The target is a YolD-like protein from Paenibacillaceae, or possibly one domain of it: MAKTPKRPTRDEFVLEEIGNQITESFNEESTVLLTIWAWENQVRGQIVHLDSRTGKVHVDNGQETIKIPFMDIMALDYPRD

The starting binder is an antibody Fv: VH: QVQLQESGPGLVKPSETLSLTCTVSGFSDDYDPFHWVRQAPGKGLEWLGVIVGNGRTKYNTPFTSRLTISVDTSKNQFSLKLSSVTAADTAVYYCARSIDPDDIHWGQGTLVTVSS VL: EIVLTQSPDFQSVTPKEKVTITCRASQSIGRRLHWYQQKPDQSPKLLIKHASTLASGIPSRFSGSGSGTDFTLTINSLEAEDAATYYCQQHQGRTWTFGQGTKLEIK

Folding the sequences together gives this model.
């Protein structure tokens, strides 16, 4: 099976962990820092919708709702402020 | 097409419990928040509370002692119980579904009158 | 608790005029503010989302602006069908607060 050379292939345990963090953050209404593939800056905001039909996560950053493909989310961290 | 419909008795006696059900036709997602909002005759919109399909709730502060919102995912329903009602609780009660902050669907509303 | 204060409470307006309604939040909410239109015996209708984005099917004569604590709804060239009550709503933290409402009537 061919792998895209631009986004690293991640094993299913890593993807499952990111998915669990996303679901937990949605349930707890936590502010998160998302590292997005090929983006220069992290996205800081609250996960407000998990759209299984499109595979996208909706993030409210206070200015807009950003729709991010789950597969482009490389890491989820919690801000310290 | 996704639709919300409020149902319940239109008349409730003072000191009793007001009980309403919102039925969601179409589909339901465990992550969608569902809200109750009311509007007394001639007055503005008043938010009562929210439930997420997994059962987590938040209530507007004045109602925390009297309000219970619950969900029955097997029936695509969520419910409101407001205890110890008075004439001040007479209002049109709306249910609303928030797919995300930007996509909100409202029921048609149901009038509940609190009277002896 | 976040309080939203609208101004004015009531306005009688002539068709084709410009109408401005304001909403002030008691603390900063970013752009987490919606505007609703409500006609008698109807459910509220989403008009403006995220302070400035028109909801689907809403005429371009409606616009919104603002961020933080001060927000404005504008109706350019008022139509007779715009007679309604308008509410601002904040949606921070899955809780909602509504302004007290602004009733517009047509002269």

Numbering runs sequentially along each chain, with binder residues marked VH or VL. Every structure and outcome here is a prediction, with no measured affinity behind it.

The site spans a helical stretch around target F26 and N27, strands carrying target H49, H58 and D60, and a loop from target N61 to E64. VH covers much of the helix and strands, while VL meets the loop and reaches across to target F26 and E29. Each mutant is compared with the baseline, the best design so far, and a mutation is kept only if it ranks better.

What does VL G93K do? It ranks about the same. Glycine grazes target E29 and Q46, while lysine hydrogen-bonds to the E29 backbone. Elsewhere, VH R56 loses its salt bridge to target E28, which may cancel any benefit.

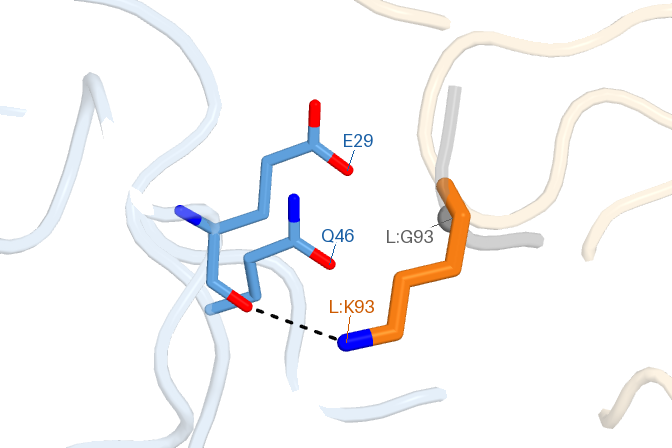
VL G93K beside target E29 and Q46, with the old side chain in gray, the new one in orange and target residues in blue. Each close-up shows one of several predicted models, with close polar atoms joined by dashes; a bond that most other predictions lack is treated as absent in the text.

How does VL R32Y fare? It is a large predicted loss. Arginine lies against target D60 and forms a salt bridge with it, whereas the tyrosine mutant cannot be placed reliably. Losing the charge pair is a plausible cause, though what the ring itself does is unknown.

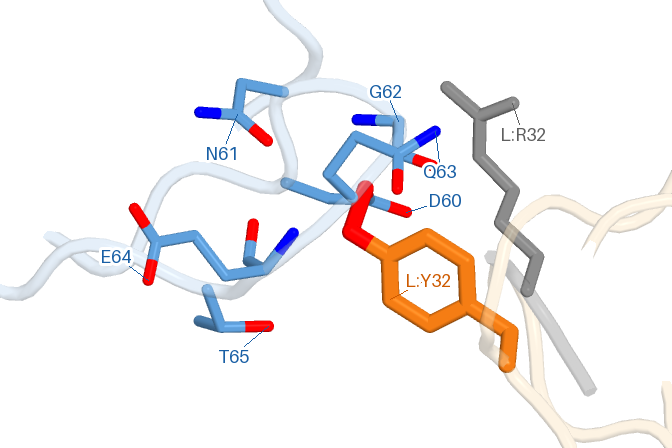
VL R32Y with target residues D60 through T65.

What about its neighbor, with VL R31S? The ranking holds steady. Both residues make a backbone-to-backbone hydrogen bond with target G62, and both touch and hydrogen-bond to target Q63. A main-chain bond needs no long side chain, which probably explains the tolerance.

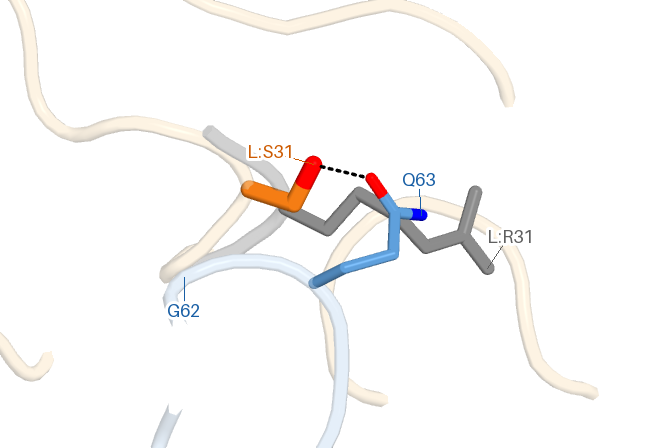
VL R31S next to target G62 and Q63.

Does VL H50Q change anything? By the score, very little. Histidine rests against target E64 and hydrogen-bonds to target T65, while glutamine only brushes T65. Those histidine contacts seem to count for little.

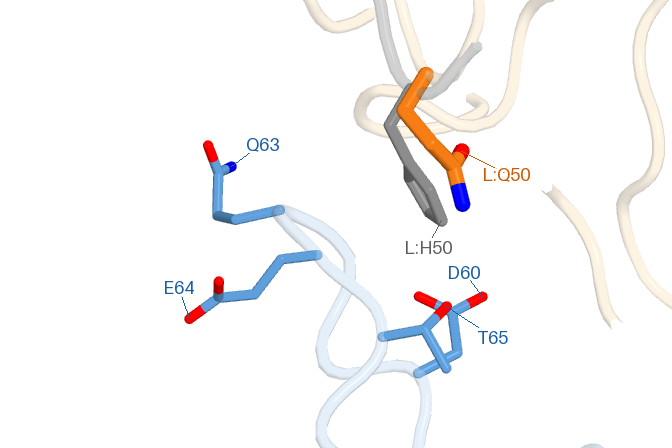
VL H50Q among target D60, Q63, E64 and T65.

What comes of the extra carbon in VH V52I? The mutant is level with the baseline. Both branched, hydrophobic side chains sit against target F26, and either appears to suit its aromatic ring.

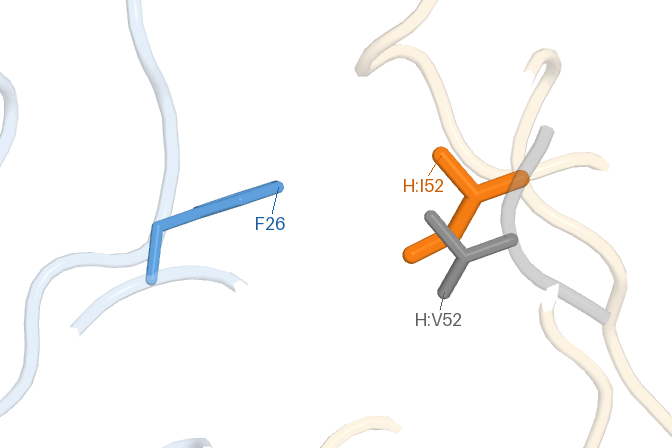
VH V52I beside target F26.

Where does VL G30E land? It ranks better and becomes the baseline. Glycine scarcely reaches target G62, but glutamate packs against it. The benefit may come from fuller contact with the loop, or from replacing a flexible glycine.

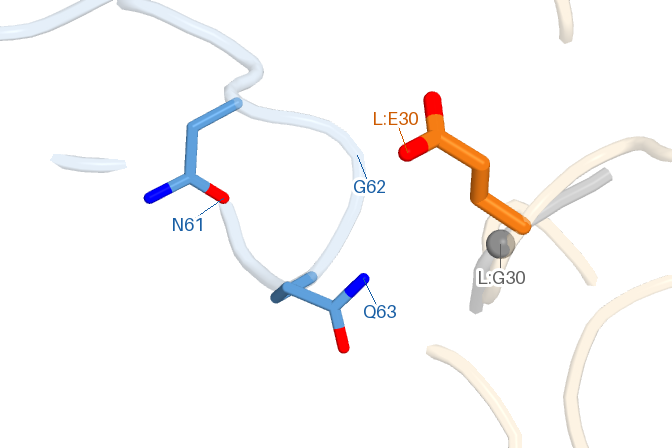
VL G30E with target N61, G62 and Q63.

What happens when VH D100R reverses a charge? The mutant ranks far worse. Aspartate hydrogen-bonds to target H58. Arginine still touches that histidine, but loses the bond and brings a positive charge close to target K67. Repulsion and the missing bond probably both contribute.

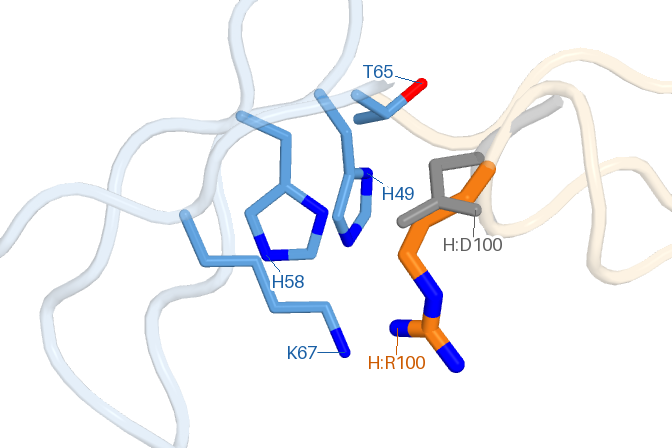
VH D100R among target H49, H58, T65 and K67.

How does VH R56H compare? It is roughly a tie. In this baseline, arginine lies against target N27 and hydrogen-bonds to its backbone. Histidine keeps only the packing, suggesting that the bond is dispensable.

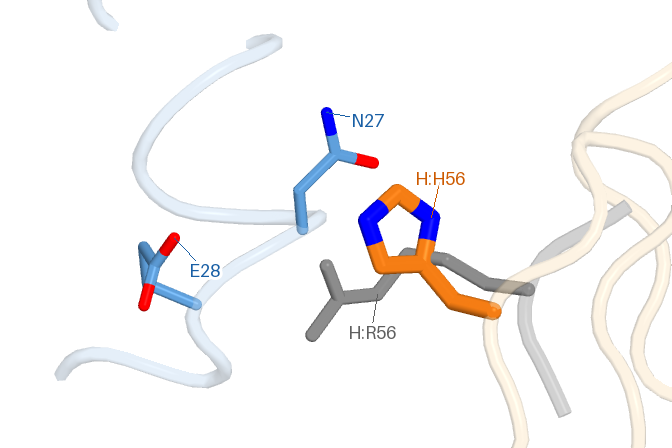
VH R56H near target N27 and E28.

And VH D102T? It is inferior by the score. Aspartate and threonine each make only glancing contact with target T65, so the contacts do not explain the drop.

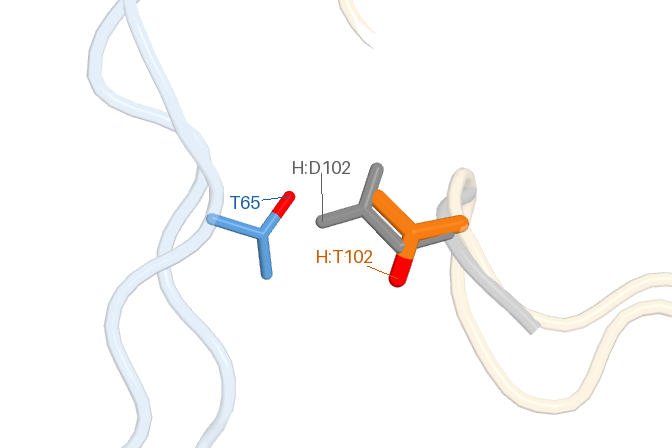
VH D102T beside target T65.

What follows from VH D29S? A predicted gain, and the mutation joins VL G30E in the baseline. Aspartate hydrogen-bonds to the backbone and side chain of target S52, but sits near the negative charge of target D51. Serine gives up those bonds and only skims target H49 and L50. Relief from repulsion appears to outweigh the lost bonds.

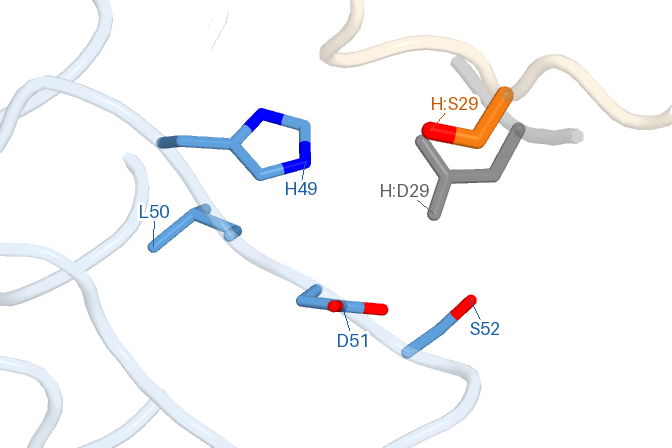
VH D29S with target H49, L50, D51 and S52.

What is the effect of VH P33N? The mutant is superior by the score and is carried forward. Proline makes faint contact with target H49, and asparagine has no consistent target partner. Nearby, VH Y31 gains packing against target H49, while VL R32 loses contact with target G62 and VL R94 loses a backbone hydrogen bond to target E29. The benefit may be indirect, with the VH loop settling differently once proline no longer constrains it.

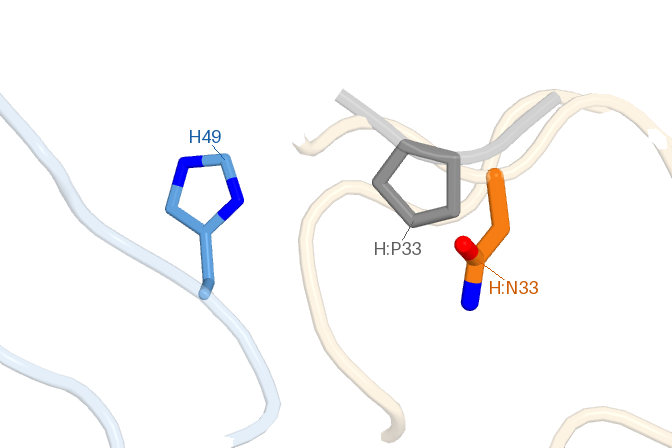
VH P33N near target H49.

Does VH S28I move the ranking? Not appreciably. Neither serine nor isoleucine stays in contact with the target, so the added hydrophobic surface seems to have no partner.

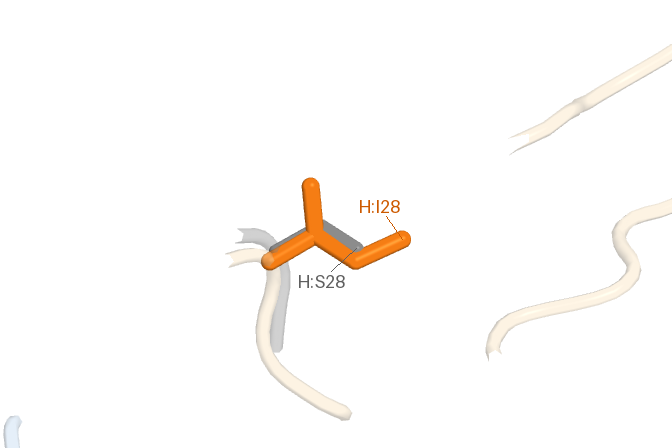
VH S28I, with no target residue close enough to draw.

How about a longer acid, with VH D30E? The result is neutral. Aspartate has no lasting contact with the target, and glutamate finds none despite its extra reach.

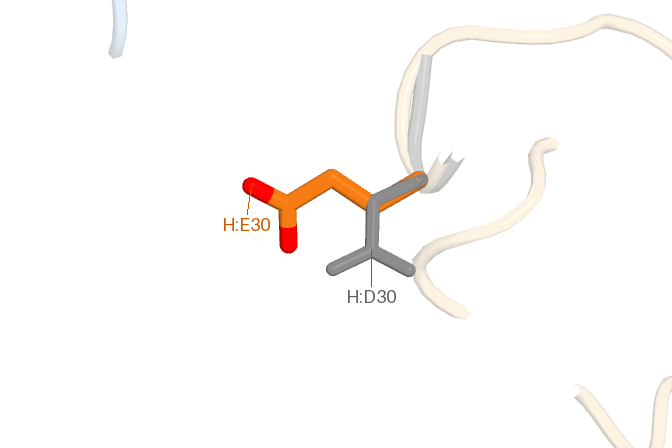
VH D30E, with no target residue within drawing range.

What if VL E30Q swaps an acid for an amide? It ranks alongside the baseline, so glutamate stays. Both residues pack against target G62, which suggests that the earlier predicted gain here does not depend on negative charge.

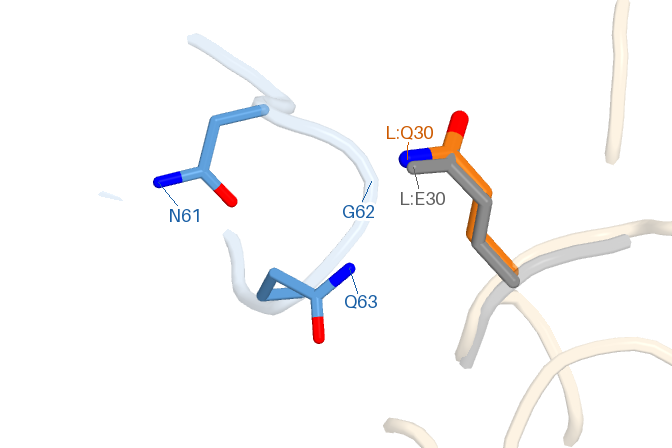
VL E30Q beside target N61, G62 and Q63.

Where does VL R32P rank? Worse than the baseline. Proline touches target G62, but arginine's packing and salt bridge with target D60 are gone.

The surroundings shift too. VL R31 takes up a salt bridge with target D60 and a hydrogen bond to target Q46, but loses its backbone bond with target G62. VH D102 gains a hydrogen bond to the backbone of target T65, while VL E30 loses its packing on target G62 and VH R56 its salt bridge to target E28. Since tyrosine also ranks lower, arginine's pairing with target D60 looks important, and a neighbor apparently cannot fully replace it.

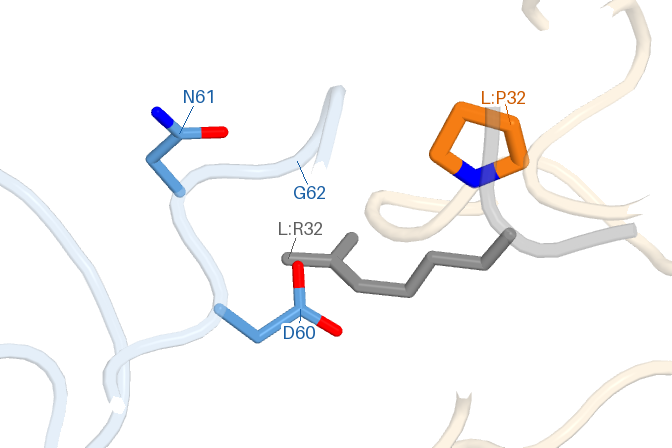
VL R32P with target D60, N61 and G62.

The best design overall combines VL G30E, VH D29S and VH P33N, and ranks far better than the start, with a confidently predicted interface: VH: QVQLQESGPGLVKPSETLSLTCTVSGFSSDYDNFHWVRQAPGKGLEWLGVIVGNGRTKYNTPFTSRLTISVDTSKNQFSLKLSSVTAADTAVYYCARSIDPDDIHWGQGTLVTVSS VL: EIVLTQSPDFQSVTPKEKVTITCRASQSIERRLHWYQQKPDQSPKLLIKHASTLASGIPSRFSGSGSGTDFTLTINSLEAEDAATYYCQQHQGRTWTFGQGTKLEIK

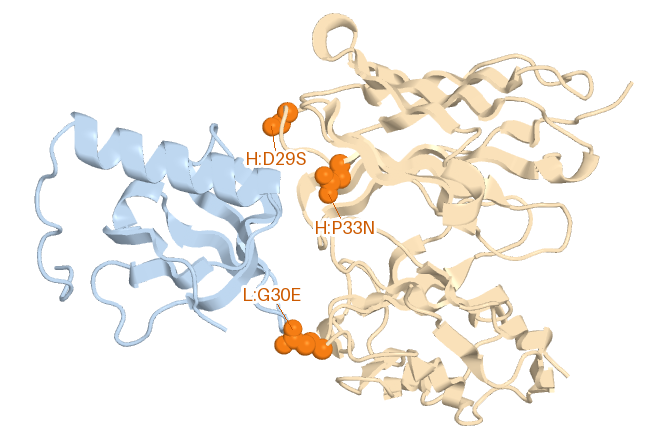
The final complex, with the target in pale blue, the binder in pale orange and side chains that differ from the start as orange spheres.

Above all, the predictions favor charges that suit their surroundings: arginine at VL 32 against target D60, aspartate at VH 100 by target H58 and K67, and a small neutral serine at VH 29 instead of an acid near target D51. They also prefer glutamate or glutamine to glycine at VL 30, asparagine to proline at VH 33 and, for unclear reasons, aspartate to threonine at VH 102.

The modelled interface also rests on aromatic VH Y31 against target F26, H49 and L50, valine or isoleucine at VH 52 against target F26, and backbone bonds from VH I99 to target H49 and VL R31 to target G62. Positive VH K58 and VL R94 pair with target E29, though they, like VH Y31 and I99, go untested.

There is room for serine at VL 31, glutamine at VL 50 and histidine at VH 56. The changes most clearly disfavored are replacing the arginine at VL 32 and bringing a positive charge to VH 100.